# Mutating a minibinder against a VapC family toxin

The target is a VapC family toxin from a type II toxin-antitoxin system of Arcobacteraceae: MIYLDTNILVYAFCKNVDDEIQKQKAQEILKESIISKQLVLSEISLYEFAFICKKLEEELEVINDNIDFLSRYIKNKKIYSEVLQFIKKEKSYKQSFDSYHIVFANSFKCNKLVTFDKGFKNFIKSSKTNIEIIQ

The starting binder is a 77-residue minibinder: MTEKEREKKEPLLNFMISLLRSIIDPRKGKVIKEYSEETARVVWEAFKKVYREMGKTLPENFEEFVINFRDVVEERQ

Predicted starting complex, target first:
């Protein structure tokens, strides 16, 4: 299974992104993950996606169509305690929901977590899931 | 509307077309045997919704859509 960080979804589907190469890479990874049936997403991924798309001034109807499409790949698991234990142990400052994404991917035994965010380098040693930072 | 203009206007639409092109064999009018028909049906339902919101018409069912896939995505270029 492959867990995609929120920024992969943003670059794949938002019009107002600043890197066309990352858009192409994000769409290719998302396409291959769906075709191979390996895609794993979380509720938090969609909440972050919606917030970021609104900040980027994407049209609401477009955001809602994207949410409806991506929601089919959401997996549900209660990981509240595991996320908090990870946060309490981890000293890194640079995470908003990064700890959640790492724990979620691990809870589904994903082969990798894919992201454009170099800030995930801080978690490579503490993550059980392989973190693939793409450029 | 050209392929490039469509891509700039609707990234989700472009993504769904690209995905469907990867799994539908236009010569046979069938989903490629190595791929899941379920995946194609899921993407088709999302594709229908987006196309209808744009005021476009689609084949009535999935089987007709797959058979006519090339005509559906190319005639609107």
């Amino acid at each position: 299974m492959i867990y995609l960080d929120t920024n992969i979804l943003v670059y794949a589907f938002c019009k107002n992104v600043d890197d066309e190469i990352q858009k192409q890479k994000a769409q290719e990874i998302l396409k291959e993950s769906i075709i191979s049936k390996q895609l794993v997403l979380s509720e938090i991924s969609l909440y972050e996606f919606a917030f970021i798309c609104k900040k980027l001034e994407e049209e609401l109807e477009v955001i809602n169509d994207n949410i409806d499409f991506l929601s089919r790949y959401i997996k549900n698991k209660k990981i509240y305690s595991e996320v908090l234990q990870f946060i309490k142990k981890e000293k890194s400052y640079k995470q908003s929901f990064d700890s959640y994404h790492i724990v979620f991917a691990n809870s589904f035994k994903c082969n990798k977590l894919v992201t454009f965010d170099k800030g995930f380098k801080n978690f490579i040693k503490s993550s059980k899931t392989n973190i693939e930072i793409i450029q | 509307m050209t392929e490039k203009e469509r891509e700039k206007k609707e990234p989700l639409l472009n993504f769904m077309i690209s995905l469907l092109r990867s799994i539908i064999d236009p010569r046979k009018g069938k989903v490629i045997k190595e791929y899941s028909e379920e995946t194609a049906r899921v993407v088709w339902e999302a594709f229908k919704k987006v196309y209808r919101e744009m005021g476009k018409t689609l084949p009535e069912n999935f089987e007709e859509f797959v058979i006519n896939f090339r005509d559906v995505v190319e005639e609107r270029q």

The site is mostly helical. The target offers nonpolar side chains at Phe13, Leu30, Ile34, Ile35 and Phe69, along with basic residues such as Lys31, Lys37 and Arg72 and the acidic Glu59, Glu61, Asp65 and Asp68. The binder meets them with its first two helices and the connecting loop. All structures and outcomes here are computed, and none is measured in a laboratory. Every mutation is in the binder, and each mutant is built on, and compared with, the best design so far.

Mutant 1. With Val43 to Leu, the binder is predicted to hold the target less firmly. Val43, in helix 2, only grazes target Phe69, and the leucine mutant cannot be placed reliably on the target. There may be little room for a larger side chain here, though no contacts are available to confirm it. Valine stays.

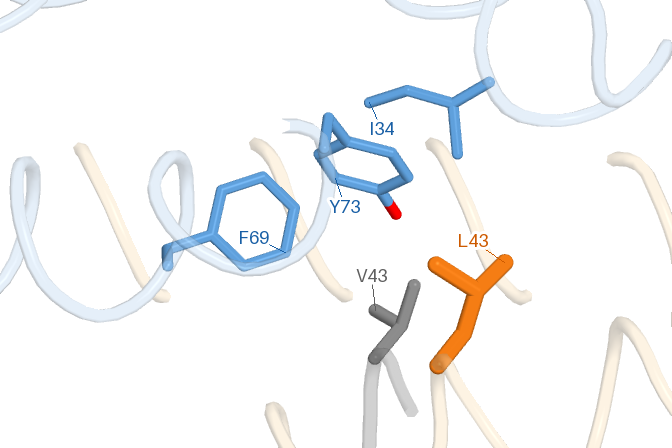
Val43 to Leu near target Ile34, Phe69 and Tyr73, with the old side chain in gray, the new one in orange and target residues in blue. Here and below, any dashes link polar atoms that lie close in one sampled model; only those that persist from model to model count as bonds in the text.

Mutant 2. Ser22 to Leu is evaluated for its effect on binding, and the prediction is neutral. This helix 1 position trades a hydrogen bond to target Lys31 for nonpolar contact with target Ile35. Elsewhere, binder Thr39 gains packing while Pro11 and Leu12 lose some. The gains and losses may cancel, and serine is retained.

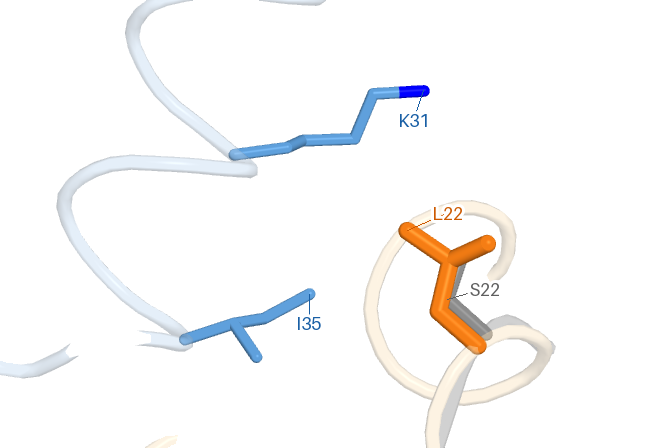
Ser22 to Leu beside target Lys31 and Ile35.

Mutant 3. Relative to the best design so far, Val43 to Met is predicted to bind worse. Where valine lightly brushes target Phe69, methionine yields no dependable model of the complex. Its flexibility does not help, which suggests that this position prefers a short side chain. The mutation is dropped.

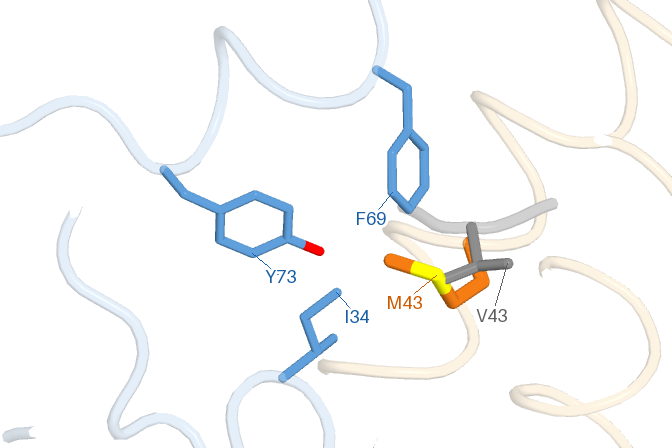
Val43 to Met with target Ile34, Phe69 and Tyr73.

Mutant 4. Once Leu12 to Asn is introduced, the design becomes a weaker binder in the prediction. Leu12, in helix 1, rests against target Phe13, Asp65, Asn66 and Phe69. Asparagine is similar in size but polar, and presumably a poor partner for the aromatic rings. No trustworthy bound arrangement emerges, and leucine stays.

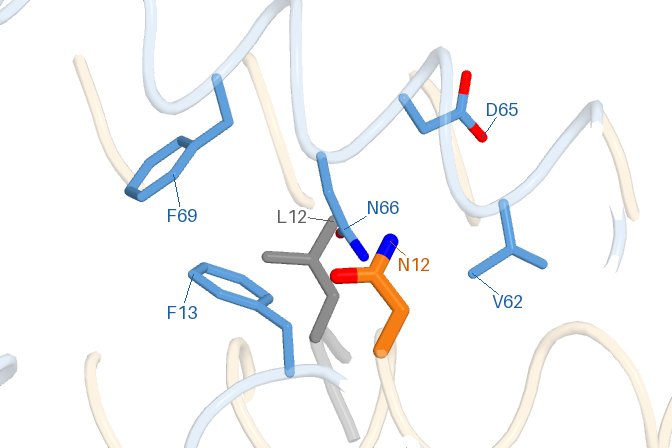
Leu12 to Asn among target Phe13, Val62, Asp65, Asn66 and Phe69.

Mutant 5. In terms of predicted binding, Thr39 to Val makes the binder superior to the best design so far. Thr39, in helix 2, only skims target Ile34 and Lys37, whereas valine packs against both. Replacing a hydroxyl with a methyl preserves the shape and probably suits the isoleucine and the lysine's hydrocarbon stem better. Val39 is carried forward.

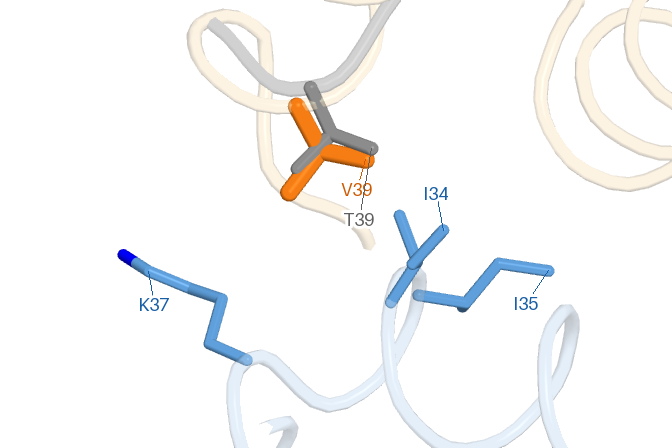
Thr39 to Val facing target Ile34, Ile35 and Lys37.

Mutant 6. One would expect the Val39 to Ile mutant to bind the target more weakly. Isoleucine keeps valine's contacts with target Ile34 and Lys37 and also reaches Ile35, so the local contacts do not explain the decline. The extra carbon may strain the fit. Val39 remains.

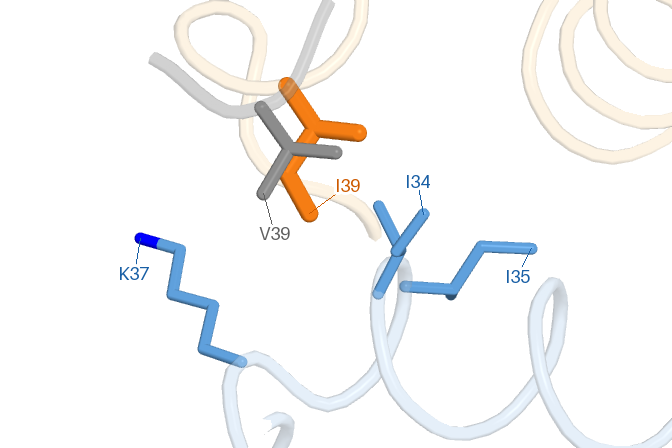
Val39 to Ile facing target Ile34, Ile35 and Lys37.

Mutant 7. With Lys8 to Asp, the modelled binder holds the target just as firmly. Lys8, in helix 1, lies against target Glu59 and Val62. Aspartate keeps the valine contact and forms a salt bridge with target Lys15, while binder Lys4 pairs with target Glu59. Binder Glu7 loses a backbone hydrogen bond to target Lys15 and binder Pro11 loses some packing, perhaps offsetting the gains. The mutation is not kept.

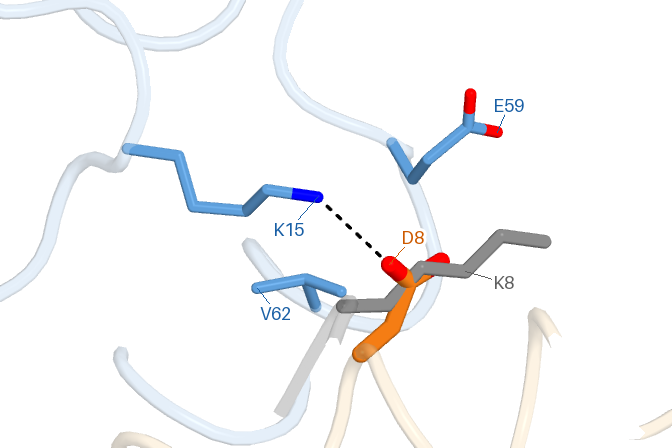
Lys8 to Asp near target Lys15, Glu59 and Val62.

Mutant 8. Lys4 to Leu and Pro11 to Asp are evaluated together, and the predicted effect on binding is unfavorable. In helix 1, Leu4 meets target Glu59 where lysine had no lasting contact, but Asp11 gives up proline's packing with target Phe13, Lys15 and Lys23. Binder Glu5 also comes close to target Glu59 and Glu61. Lost packing and charge repulsion are plausible causes, though neither mutation can be blamed alone. Both are dropped.

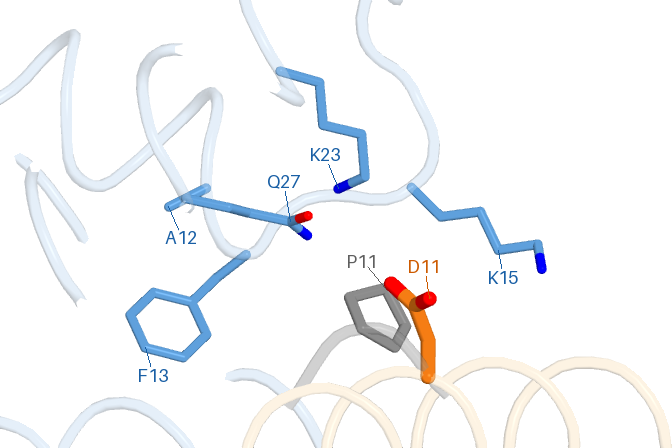
Pro11 to Asp with target Ala12, Phe13, Lys15, Lys23 and Gln27.

Mutant 9. Relative to the best design so far, Leu19 to Ile is predicted to bind far better. Both isomers contact target Lys31, Ile34 and Ile35 from helix 1, so the visible changes lie elsewhere. Binder Ser18 and Ser22 gain hydrogen bonds to target Lys31, and binder Val39 reaches target Ile35, while the binder's Glu7 and Pro11 lose contacts. Branching closer to the backbone may seat this stretch of helix more snugly. Ile19 is carried forward.

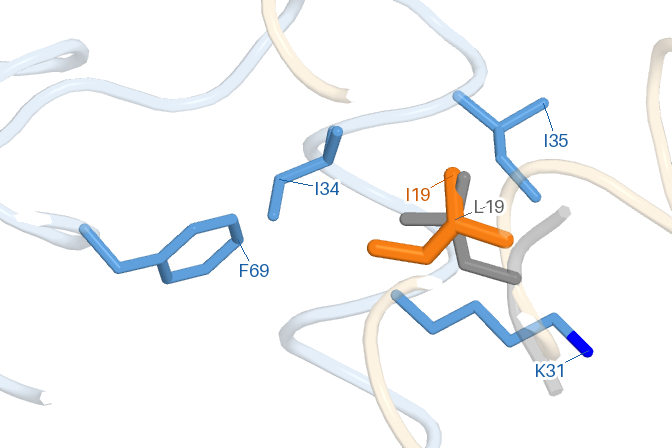
Leu19 to Ile among target Lys31, Ile34, Ile35 and Phe69.

Mutant 10. Once Lys8 to Asn and Ser36 to Asp are introduced, the computed binding becomes tighter. Asn8 keeps contact with target Val62 but gives up lysine's salt bridge to target Glu59. In the binder's loop, Ser36 scarcely reaches target Lys37, whereas Asp36 packs against it and takes over the salt bridge from binder Glu38. That charge pair is a plausible source of the gain, but neither mutation is tested alone. Both are carried forward.

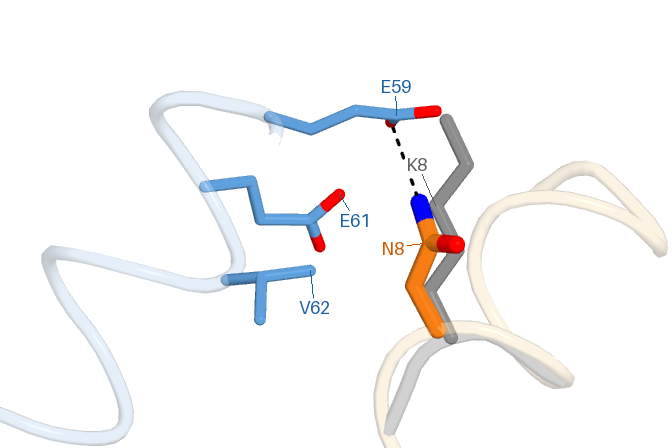
Lys8 to Asn near target Glu59, Glu61 and Val62.

Mutant 11. For predicted binding, Tyr35 to Phe leaves the binder on par with the best design so far. Either ring at this loop position leans on target Ile35, so the hydroxyl appears to contribute little. Tyrosine is retained.

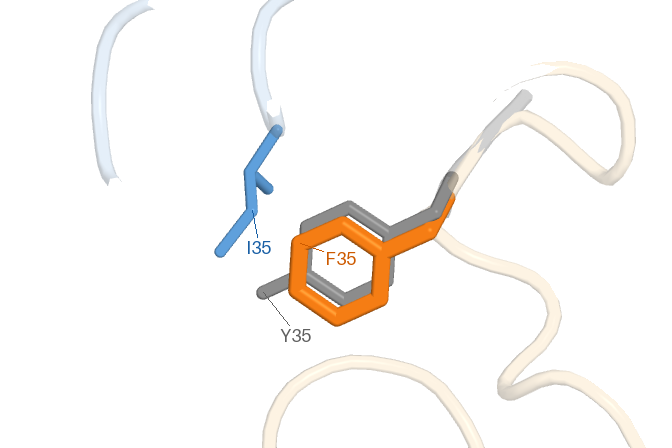
Tyr35 to Phe beside target Ile35.

Mutant 12. One would expect the Val73 to Leu mutant to bind the target just as tightly. This position lies in helix 3, where neither side chain makes lasting contact with the target. A conservative swap away from the interface probably leaves it undisturbed. Valine stays.

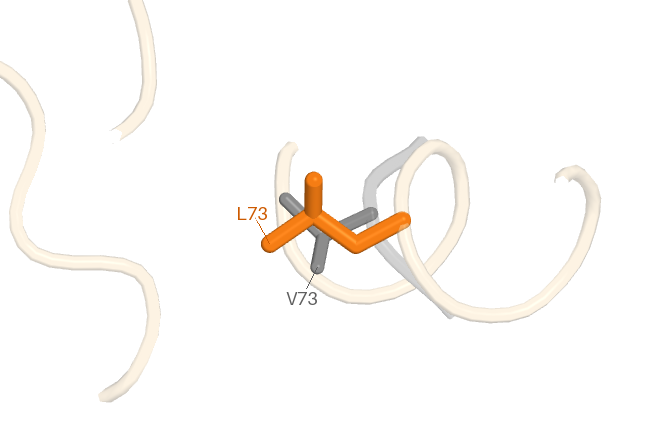
Val73 to Leu, with no target residue near enough to be drawn.

Mutant 13. With Ile19 to Leu and Val43 to Leu, the binder is predicted to hold the target far less firmly. Leu19 touches the same residues as isoleucine, and Leu43 presses on target Phe69 where valine only grazed target Ile34 and Tyr73. However, binder Ser18 and Ser22 lose hydrogen bonds to target Lys31, and binder Tyr35 leaves target Ile35. Together the leucines may shift how the helices sit. Neither is kept.

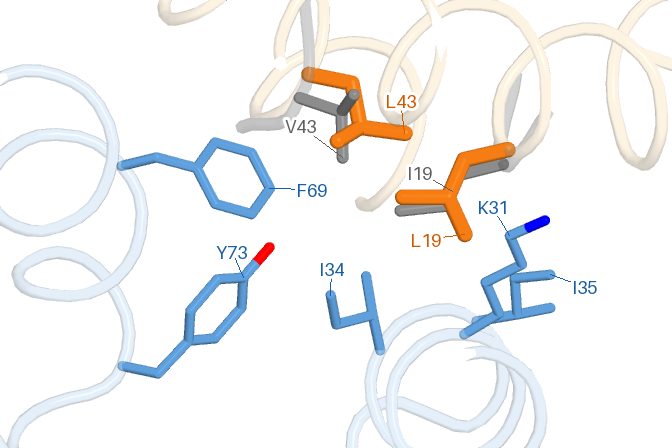
Ile19 to Leu and Val43 to Leu with target Lys31, Ile34, Ile35, Phe69 and Tyr73.

Mutant 14. Glu38 to Tyr is evaluated for its effect on binding, and the prediction is strongly unfavorable. Neither residue at this helix 2 position holds a steady target contact, so direct contacts offer no explanation. Yet binder Ile23, Tyr35 and Val39 all lose their packing against target Ile35, suggesting that the bulky ring disturbs the neighboring loop and helix ends. Glutamate stays.

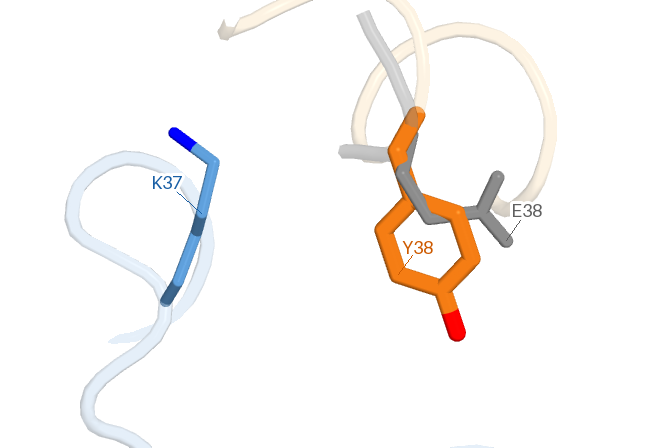
Glu38 to Tyr near target Lys37.

Mutant 15. Relative to the best design so far, Asn8 to Asp is expected to bind about the same. The two side chains are alike in shape, and both rest on target Val62. The added negative charge seems to matter little here, and Asn8 remains.

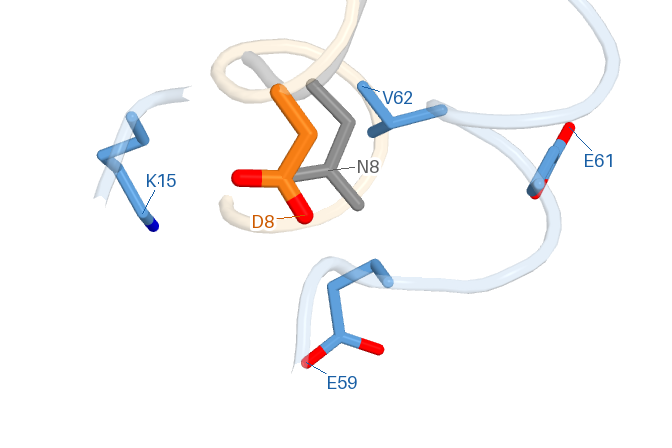
Asn8 to Asp with target Lys15, Glu59, Glu61 and Val62.

Mutant 16. Once Lys4 to Asn and Ile19 to Val are introduced, the modelled binding becomes weaker. Asn4 loses lysine's salt bridge to target Glu59, although it also avoids the like charge of target Lys15. The shorter Val19 still touches target Lys31 but no longer reaches Ile34 or Ile35. Either loss could account for the result, and both mutations are dropped.

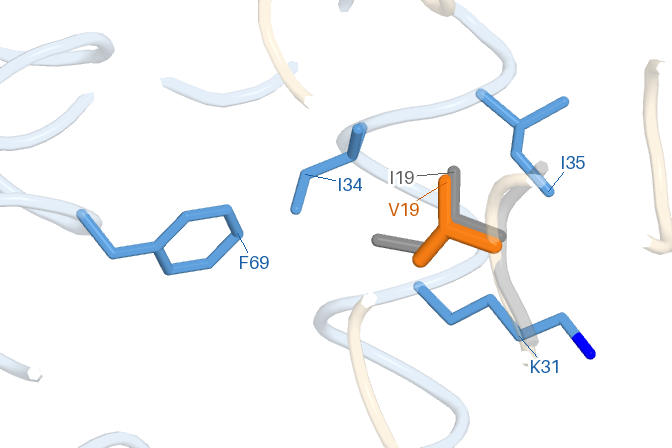
Ile19 to Val among target Lys31, Ile34, Ile35 and Phe69.

Mutant 17. In terms of predicted binding, Ile19 to Leu makes the binder inferior to the best design so far. Packing with target Lys31, Ile34 and Ile35 persists, but binder Ser18 and Ser22 again lose hydrogen bonds to that lysine. This supports the idea that isoleucine's shape positions its neighbors. The decline is smaller than in mutant 13, implying that Val43 to Leu adds harm there. Ile19 stays.

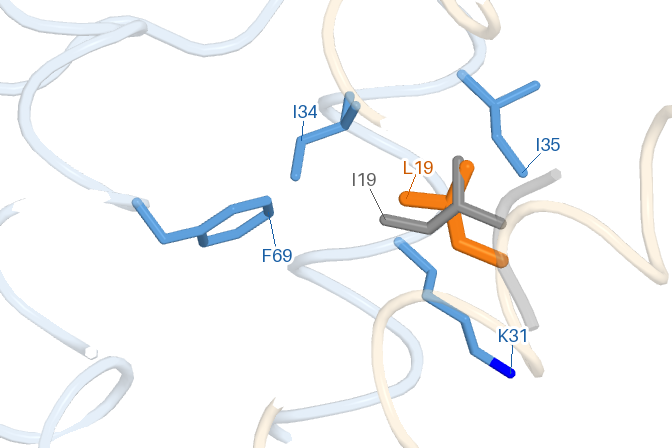
Ile19 to Leu among target Lys31, Ile34, Ile35 and Phe69.

Mutant 18. One would expect the Leu12 to His mutant to bind the target much more weakly. Histidine keeps contact with target Asp65 and adds a hydrogen bond to target Asn66, but loses leucine's packing against target Phe13 and Phe69. Binder Phe15 also parts from target Phe69. As with asparagine, a polar group seems a poor substitute beside these rings. Leucine is retained.

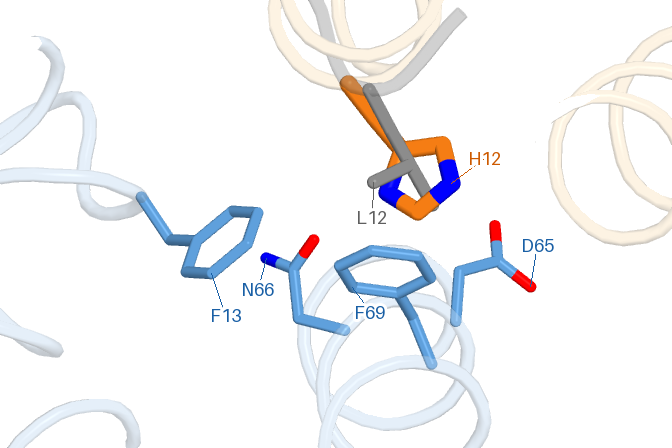
Leu12 to His among target Phe13, Asp65, Asn66 and Phe69.

The best design overall is mutant 10, which carries Lys8 to Asn, Leu19 to Ile, Ser36 to Asp and Thr39 to Val. Its interface is modelled with confidence, and it is predicted to bind far better than the starting design.

Its sequence is: MTEKERENKEPLLNFMISILRSIIDPRKGKVIKEYDEEVARVVWEAFKKVYREMGKTLPENFEEFVINFRDVVEERQ

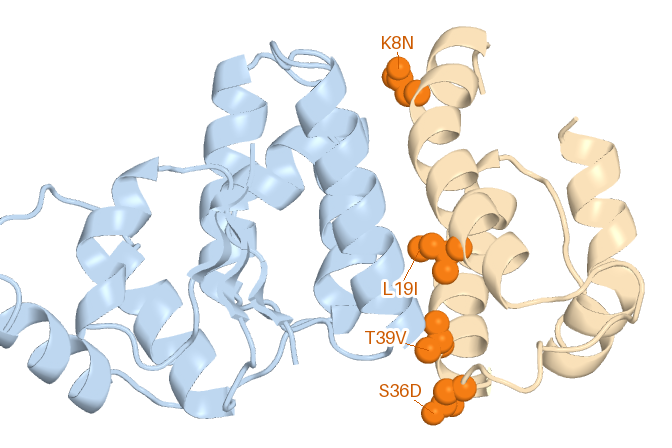
The whole final complex, with the target in pale blue, the binder in pale orange and the side chains that differ from the start as orange spheres.

The predictions favor a binder that covers two nonpolar patches on this target with well-fitted side chains. At target Phe13 and Phe69, they favor leucine at binder position 12, accompanied by Phe15 and Met16, which make contacts but are not varied here. At target Ile34 and Ile35, they favor isoleucine at binder position 19 and valine at 39, with either tyrosine or phenylalanine at 35. Exact shape appears to matter, since even leucine at 19 or isoleucine at 39 is predicted to weaken binding.

Around these patches, the favored design offers hydrogen bonds from Ser18 and Ser22 to target Lys31 and a salt bridge from Asp36 to target Lys37. Its lysines at 4, 9 and 49 pair with the target's acidic residues. Binder position 8 tolerates several polar side chains, and 22 also accepts leucine. The predictions argue against polar residues at binder position 12, longer side chains in place of Val43, and tyrosine at 38, where a residue with no steady target contact still appears able to disrupt the interface.